# Fitting a helical minibinder to a Dysosmobacter DUF6514 protein

Exposed leucines and methionines favor a nonpolar cover, while acidic side chains need water or a polar partner. This site on a DUF6514 family protein from Dysosmobacter mixes both kinds of surface, and a 68-residue minibinder has to accommodate them together. All structures and binding effects here are computed, and none has been tested experimentally.

The target sequence, possibly one domain of the protein: MEKSLAGIAWCKGNPVHYYLLTEELENELKLYGVSVSYLGETAQTRGLTLSYQGAMRLLDLLRRGTVTPVTACDVVMDWLLDQD

The starting binder: SKEKRRRIRKIKRRIMALKQELLRVLVEYLQTSKGESEKRASLERMLEFLIIMIKQAKEELKAVEQSN

The two are predicted to dock like this:
Amino acid sequence: MEKSLAGIAWCKGNPVHYYLLTEELENELKLYGVSVSYLGETAQTRGLTLSYQGAMRLLDLLRRGTVTPVTACDVVMDWLLDQD
Amino acid sequence: SKEKRRRIRKIKRRIMALKQELLRVLVEYLQTSKGESEKRASLERMLEFLIIMIKQAKEELKAVEQSN
């Protein structure tokens, strides 16, 4: 599994890092997830979507909202409920 | 109320779990050779079943959200 930095936000003067998680599958398929890190805490969700664009839109939503690990799972859950 | 909010969160968690399972089954289907027709047919039935379950759970969520 590959983890790449996709964005940074600033919360109370400290960075919040947003990562794209990529799992390579057979038949040239890739499975995407997200990870949020802040002050040594990490919340991640693997295997959210086959859509790169969908994952990047979620990461942008997290970044713009300055979502931290404590609230990340709820935001990801609500995002997933809105997807087809 | 707190009980309504807890019911809503429980249904939301169930829909999330169903969507994650749907994705796992879809990935397995896409990785299954077209020559494995019985396995592909079984996965297709699982996909259909999961789609129905998600639809029903979303209808339940909407009904609970609209209740007093």
């Amino acid at each position: 599994m590959e983890k790449s930095l996709a964005g940074i936000a600033w919360c109370k003067g400290n960075p919040v890092h947003y990562y794209l998680l990529t799992e390579e599958l057979e038949n040239e398929l890739k499975l995407y997830g997200v990870s949020v890190s802040y002050l040594g805490e990490t919340a991640q969700t693997r295997g959210l979507t086959l859509s790169y664009q969908g994952a990047m839109r979620l990461l942008d939503l997290l970044r713009r909202g300055t979502v931290t690990p404590v609230t990340a799972c709820d935001v990801v859950m609500d995002w997933l409920l809105d997807q087809d | 109320s707190k009980e309504k909010r807890r019911r809503i969160r429980k249904i939301k968690r169930r829909i999330m779990a169903l969507k994650q399972e749907l994705l796992r089954v879809l990935v397995e289907y896409l990785q299954t050779s077209k020559g494995e027709s019985e396995k592909r047919a079984s996965l297709e039935r699982m996909l259909e079943f999961l789609i129905i379950m998600i639809k029903q759970a979303k209808e339940e969520l909407k009904a609970v959200e609209q209740s007093n």

The binder's first helix lies across the site. At one end, its R9 and K12 form salt bridges with target D74 and D78. Its middle meets target M77, L80 and L81, and its far end reaches the strands bearing target L25, E26 and L29. Every change below is to the binder, and each mutant is compared with its parent, the best design so far.

## The two ends of the first helix

In the R9->Y + Q31->I mutant, the binder's predicted hold on the target is stronger. Binder position 9 trades its salt bridge with target D74 for packing against M77, while I31 rests against target E26 as the glutamine did. Both changes offer more nonpolar surface, which may help, but their contributions cannot be separated. This mutant becomes the parent.

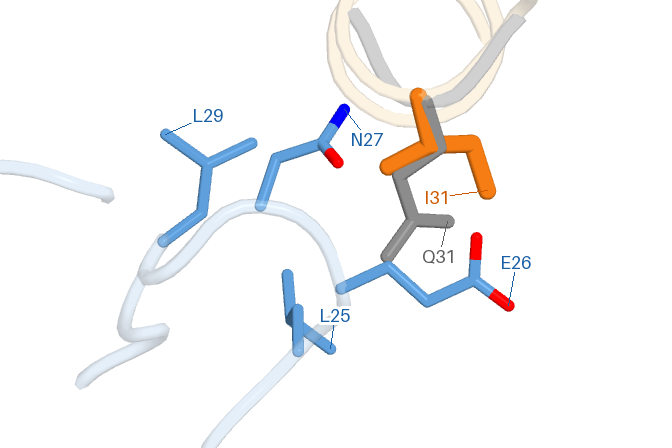
Q31->I beside target L25, E26, N27 and L29, with the old side chain gray, the new one orange and target residues blue, as in all close-ups. Dashes in these pictures mark polar contacts in a single prediction; only those that persist from model to model count as bonds in the text.

For I31->M, the computed binding verdict is neutral. Methionine lies against target E26 just as isoleucine does, and binder Y9 gains a hydrogen bond to target D74. Either nonpolar side chain seems adequate here, and the parent keeps I31.

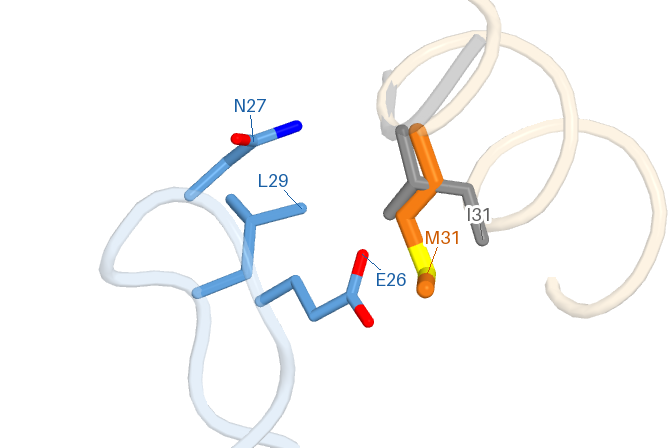
I31->M beside target E26, N27 and L29.

With V27->W in place, the binder is predicted to fall far below the parent. Binder V27 sits against target L25, whereas the tryptophan mutant cannot be placed reliably on the target. The large ring probably needs more room than this spot allows, so valine stays.

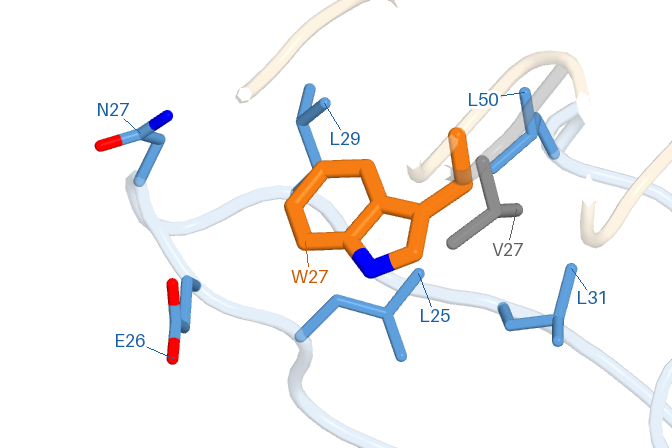
V27->W among target L25, E26, N27, L29, L31 and L50.

In the I31->R mutant, the modeled hold is weaker. Arginine might seem a natural partner for target E26, but it only grazes that residue, and binder L30 loses its backbone hydrogen bond to target N27. New contacts from binder Y9, R13 and Q20 do not compensate. Close packing appears more useful here than opposite charge, and I31 remains.

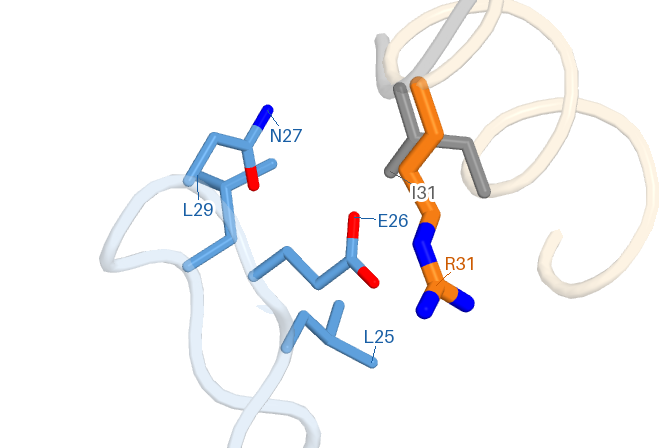
I31->R beside target L25, E26, N27 and L29.

## Charged side chains around the site

For R13->E, the predicted verdict is unfavorable. Binder R13 brushes target M77, while glutamate finds no lasting contact. The shorter reach may matter, as may bringing a negative charge toward a target helix that already carries D74 and D78. The parent keeps arginine.

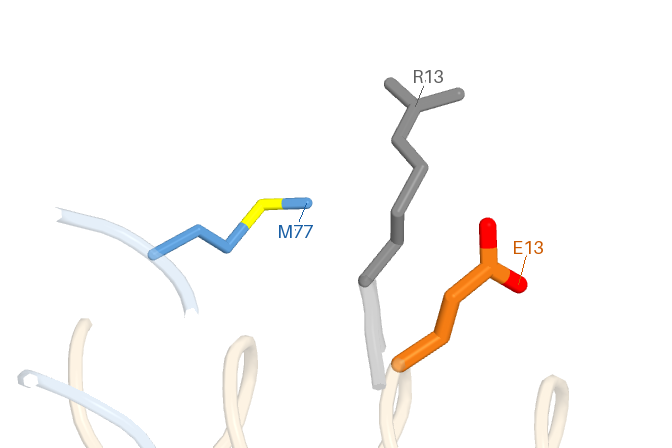
R13->E near target M77.

With I31->L + K58->Y in place, the binder is expected to underperform the parent by a wide margin. In the parent, I31 lies against target E26, and K58, on the binder's second helix, forms a salt bridge with target D84. The mutant has no dependable bound arrangement. Losing the charge pair is a plausible cause, but the leucine could also contribute, and neither change is kept.

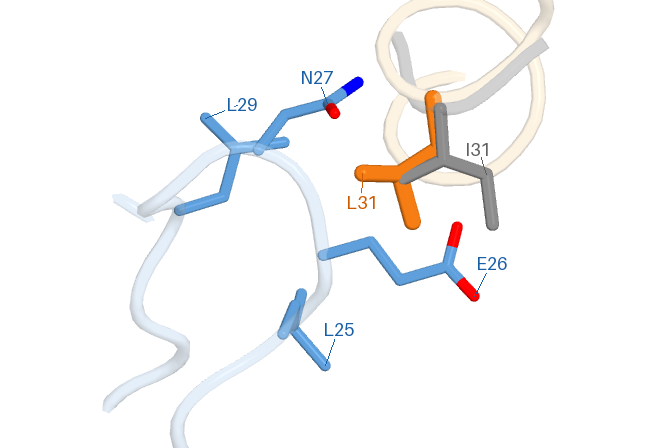
I31->L laid onto the parent's pose, beside target L25, E26, N27 and L29.

In the Y9->E + K12->A mutant, the predicted hold is far weaker. The parent's Y9 covers target M77 and its K12 lies along target L81, but the mutant's placement is uncertain. Together the changes strip away packing surface and make the binder more negative beside an acidic helix. Either could be responsible, and both are dropped.

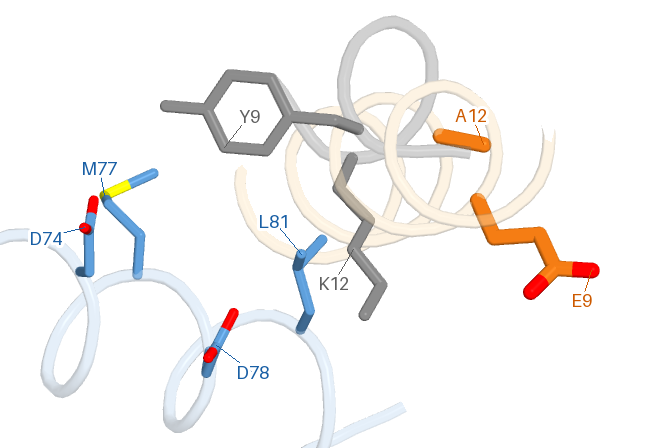
Y9->E + K12->A near target D74, M77, D78 and L81.

For K12->D alone, the computed verdict is strongly unfavorable. Again the model gives no trustworthy complex. Aspartate lacks the hydrocarbon stem that lysine lays against target L81, and it would probably be repelled by nearby target D78. Lysine is retained.

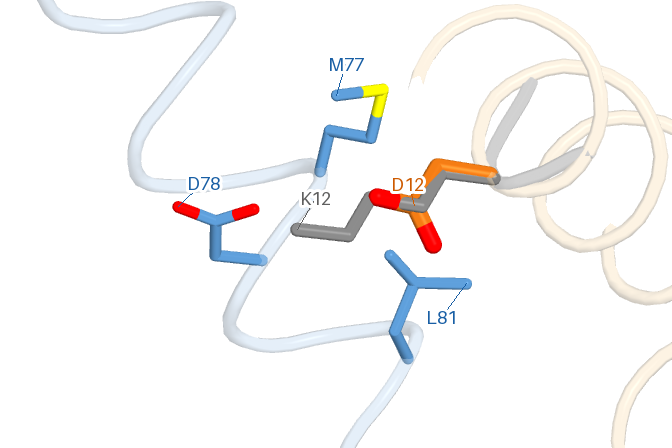
K12->D laid onto the parent's pose, near target M77, D78 and L81.

## Along the leucine patch and the acidic helix

With L30->Y in place, the binder is predicted to underperform the parent. Binder L30 packs against target L29 and makes a backbone hydrogen bond to N27. Tyrosine keeps the L29 contact and reaches target L50, but the hydrogen bond disappears. The ring may shift this end of the helix enough to cancel the value of its added contact, and L30 stays.

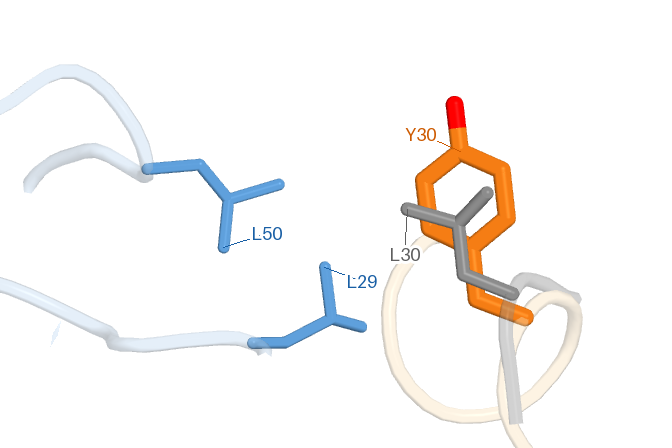
L30->Y beside target L29 and L50.

In the L22->H + L23->V mutant, the modeled hold is stronger. Binder position 22 has no persistent target contact before or after. Binder L23 packs against target L31, L48 and L50, whereas valine only skims L31, G47 and L48. Elsewhere, binder Y9 gains a hydrogen bond to target D74, and K58 gains one to the backbone of target L81.

The local contacts do not explain the gain. A smaller residue may let the helix settle differently, but neither change is tested alone. Both pass into the new parent.

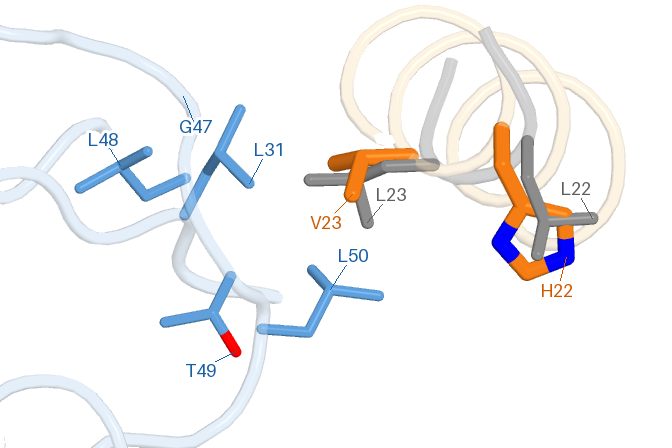
L22->H + L23->V near target L31, G47, L48, T49 and L50.

For R13->T, the predicted verdict is unfavorable. In this parent, binder R13 packs against target M77, which threonine scarcely reaches. Since a neutral replacement fares poorly as well as an acidic one, arginine's length or positive charge probably contributes, and it stays.

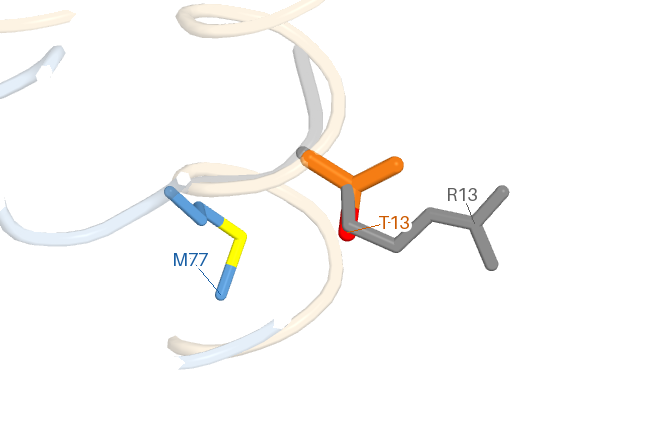
R13->T near target M77.

With K12->A + I31->R in place, the binder is expected to trail the parent badly. Binder K12 now lies across target M77 and L81 and forms a salt bridge with D78, while I31 meets target E26. No reliable pose emerges for the mutant. Alanine cannot do either of lysine's jobs, but I31->R was already unfavorable alone, so the loss cannot be assigned to one change. Neither is kept.

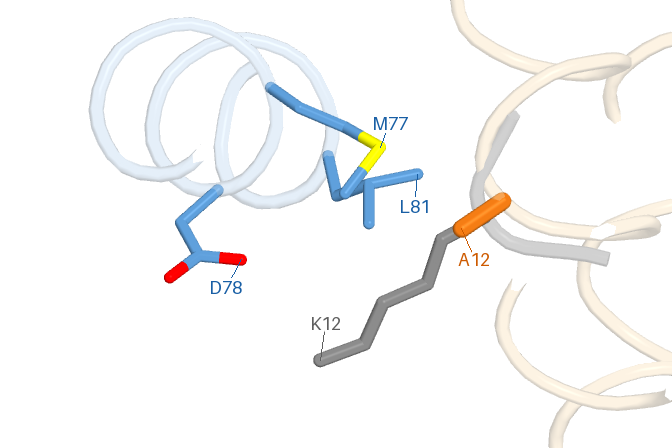
K12->A near target M77, D78 and L81.

## The middle of the helix, around target M77 and L80

In the Q20->L mutant, the predicted hold is stronger. Binder Q20 makes only glancing contact with target T45 and R46, while leucine packs against target L48 and L80. A nonpolar side chain probably suits the space between these leucines better than an amide, whose polar groups need partners. This mutant becomes the parent.

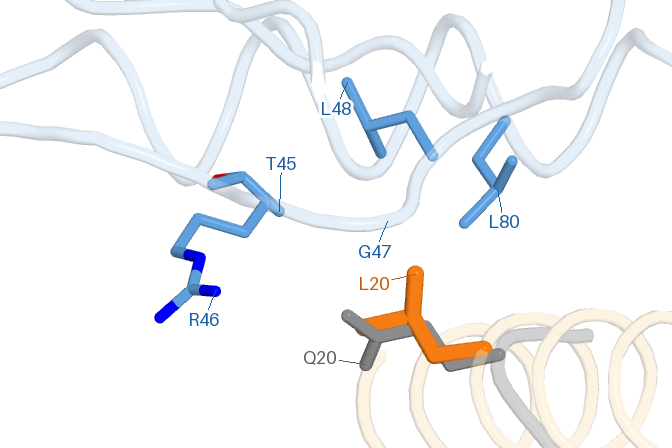
Q20->L among target T45, R46, G47, L48 and L80.

For K19->I, the computed verdict is neutral. Binder K19 packs against target L80 and donates hydrogen bonds to the backbone of L80 and Q83. Isoleucine gives up those bonds but covers both L80 and L81, and binder V27 gains contact with target L50. The added packing appears to offset the lost polar contacts. The parent keeps K19.

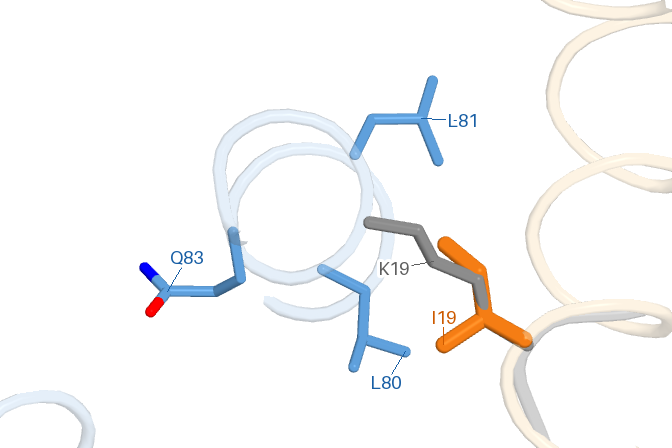
K19->I beside target L80, L81 and Q83.

With M16->F in place, the binder is predicted to outperform the parent. Both side chains contact target M77 and L80, but the broad, rigid ring may cover them more effectively than flexible methionine. Binder K19 also gains packing and a backbone hydrogen bond with target L81, and V27 reaches target L50. F16 is carried forward.

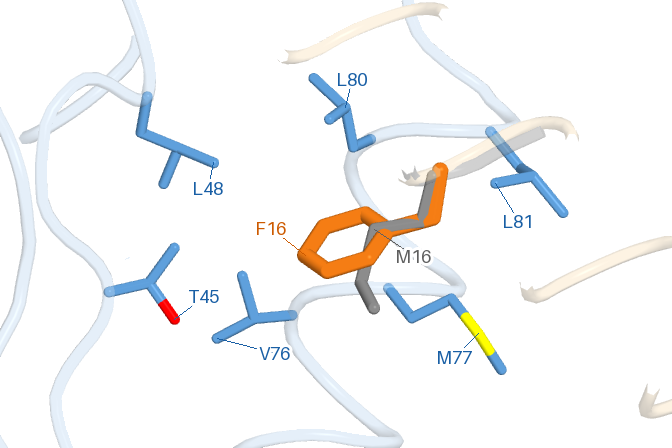
M16->F among target T45, L48, V76, M77, L80 and L81.

In the K12->H mutant, the modeled hold is weaker. Histidine preserves the packing against target M77 and L81 but loses the salt bridge to D78, and binder Y9 no longer packs against target D74. Histidine is shorter and usually uncharged, which suggests that packing alone is insufficient here. K12 remains.

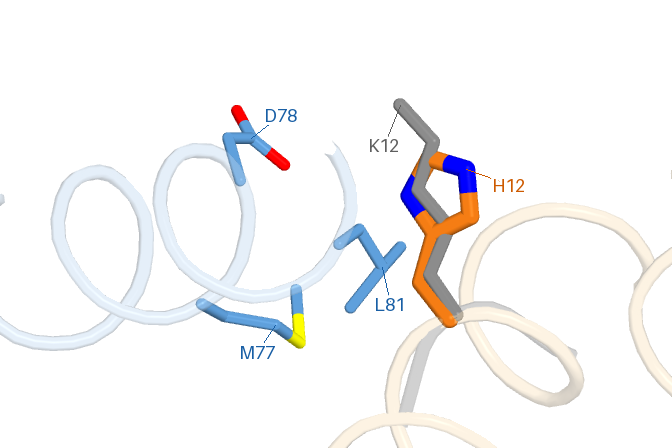
K12->H near target M77, D78 and L81.

For L20->A, the predicted verdict is unfavorable. Alanine loses the contacts with target L48 and L80, and neighboring binder K19 loses its grip on target L81. Together with the glutamine result, this suggests that position 20 needs enough nonpolar bulk to span both leucines. L20 is retained.

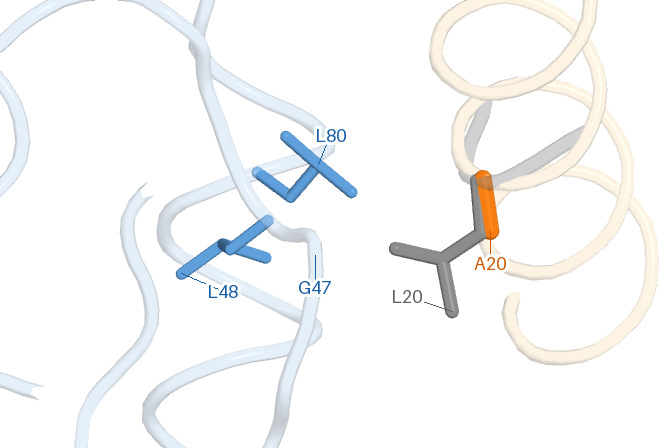
L20->A near target G47, L48 and L80.

With F16->W in place, the binder is expected to fall far short of the parent. Tryptophan still contacts target M77 and L80, although binder Y9 loses its packing against target D74. That small difference hardly explains so large a drop. The bigger ring may fit poorly where methionine and phenylalanine can both sit, and F16 stays.

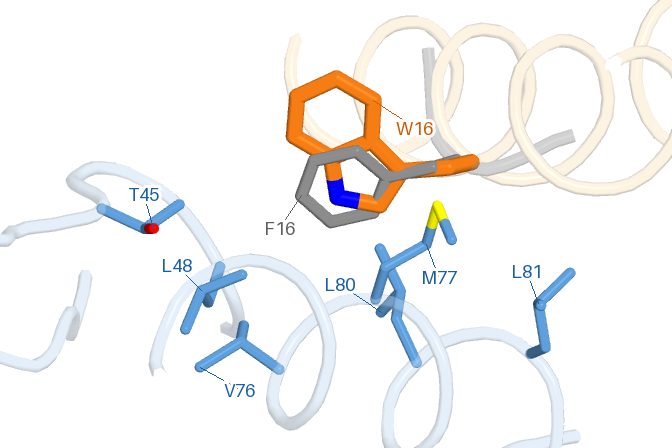
F16->W among target T45, L48, V76, M77, L80 and L81.

## What this surface asks of a binder

The best design carries R9->Y + M16->F + Q20->L + L22->H + L23->V + Q31->I. It is predicted to bind far better than the starting design, with a confidently modeled interface.

Its sequence: SKEKRRRIYKIKRRIFALKLEHVRVLVEYLITSKGESEKRASLERMLEFLIIMIKQAKEELKAVEQSN

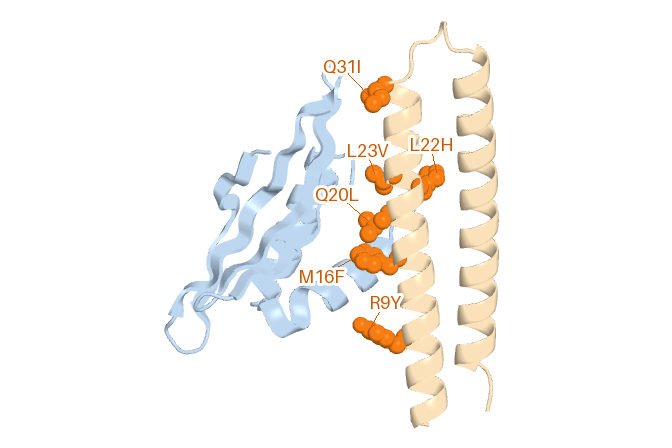
The final complex, with the target pale blue, the binder pale orange and side chains that differ from the start shown as orange spheres.

At the center, the predictions favor well-fitted nonpolar side chains: phenylalanine at binder position 16 over target M77 and L80, and leucine at 20 between target L48 and L80. Binder I15 adds contact with target L81. Toward the strands, binder L26, V27 and L30 cover the patch formed by target L25, L29, L31 and L50, and isoleucine or methionine suits binder position 31 against target E26.

Around the acidic helix, they favor side chains that combine packing surface with a polar tip. Binder K12 covers target M77 and L81 while pairing with D78, and R13 reaches M77. Binder Y9 meets target D74 and M77, and K58 pairs with D84, though neither is tested alone. Binder position 19 accepts either lysine's hydrogen bonds or isoleucine's packing.

The predictions argue against acidic or shorter residues at binder positions 12 and 13, alanine at 20 and arginine at 31. They also disfavor tryptophan at 16 or 27 and tyrosine at 30, so nonpolar bulk seems to help only where the site has room for it.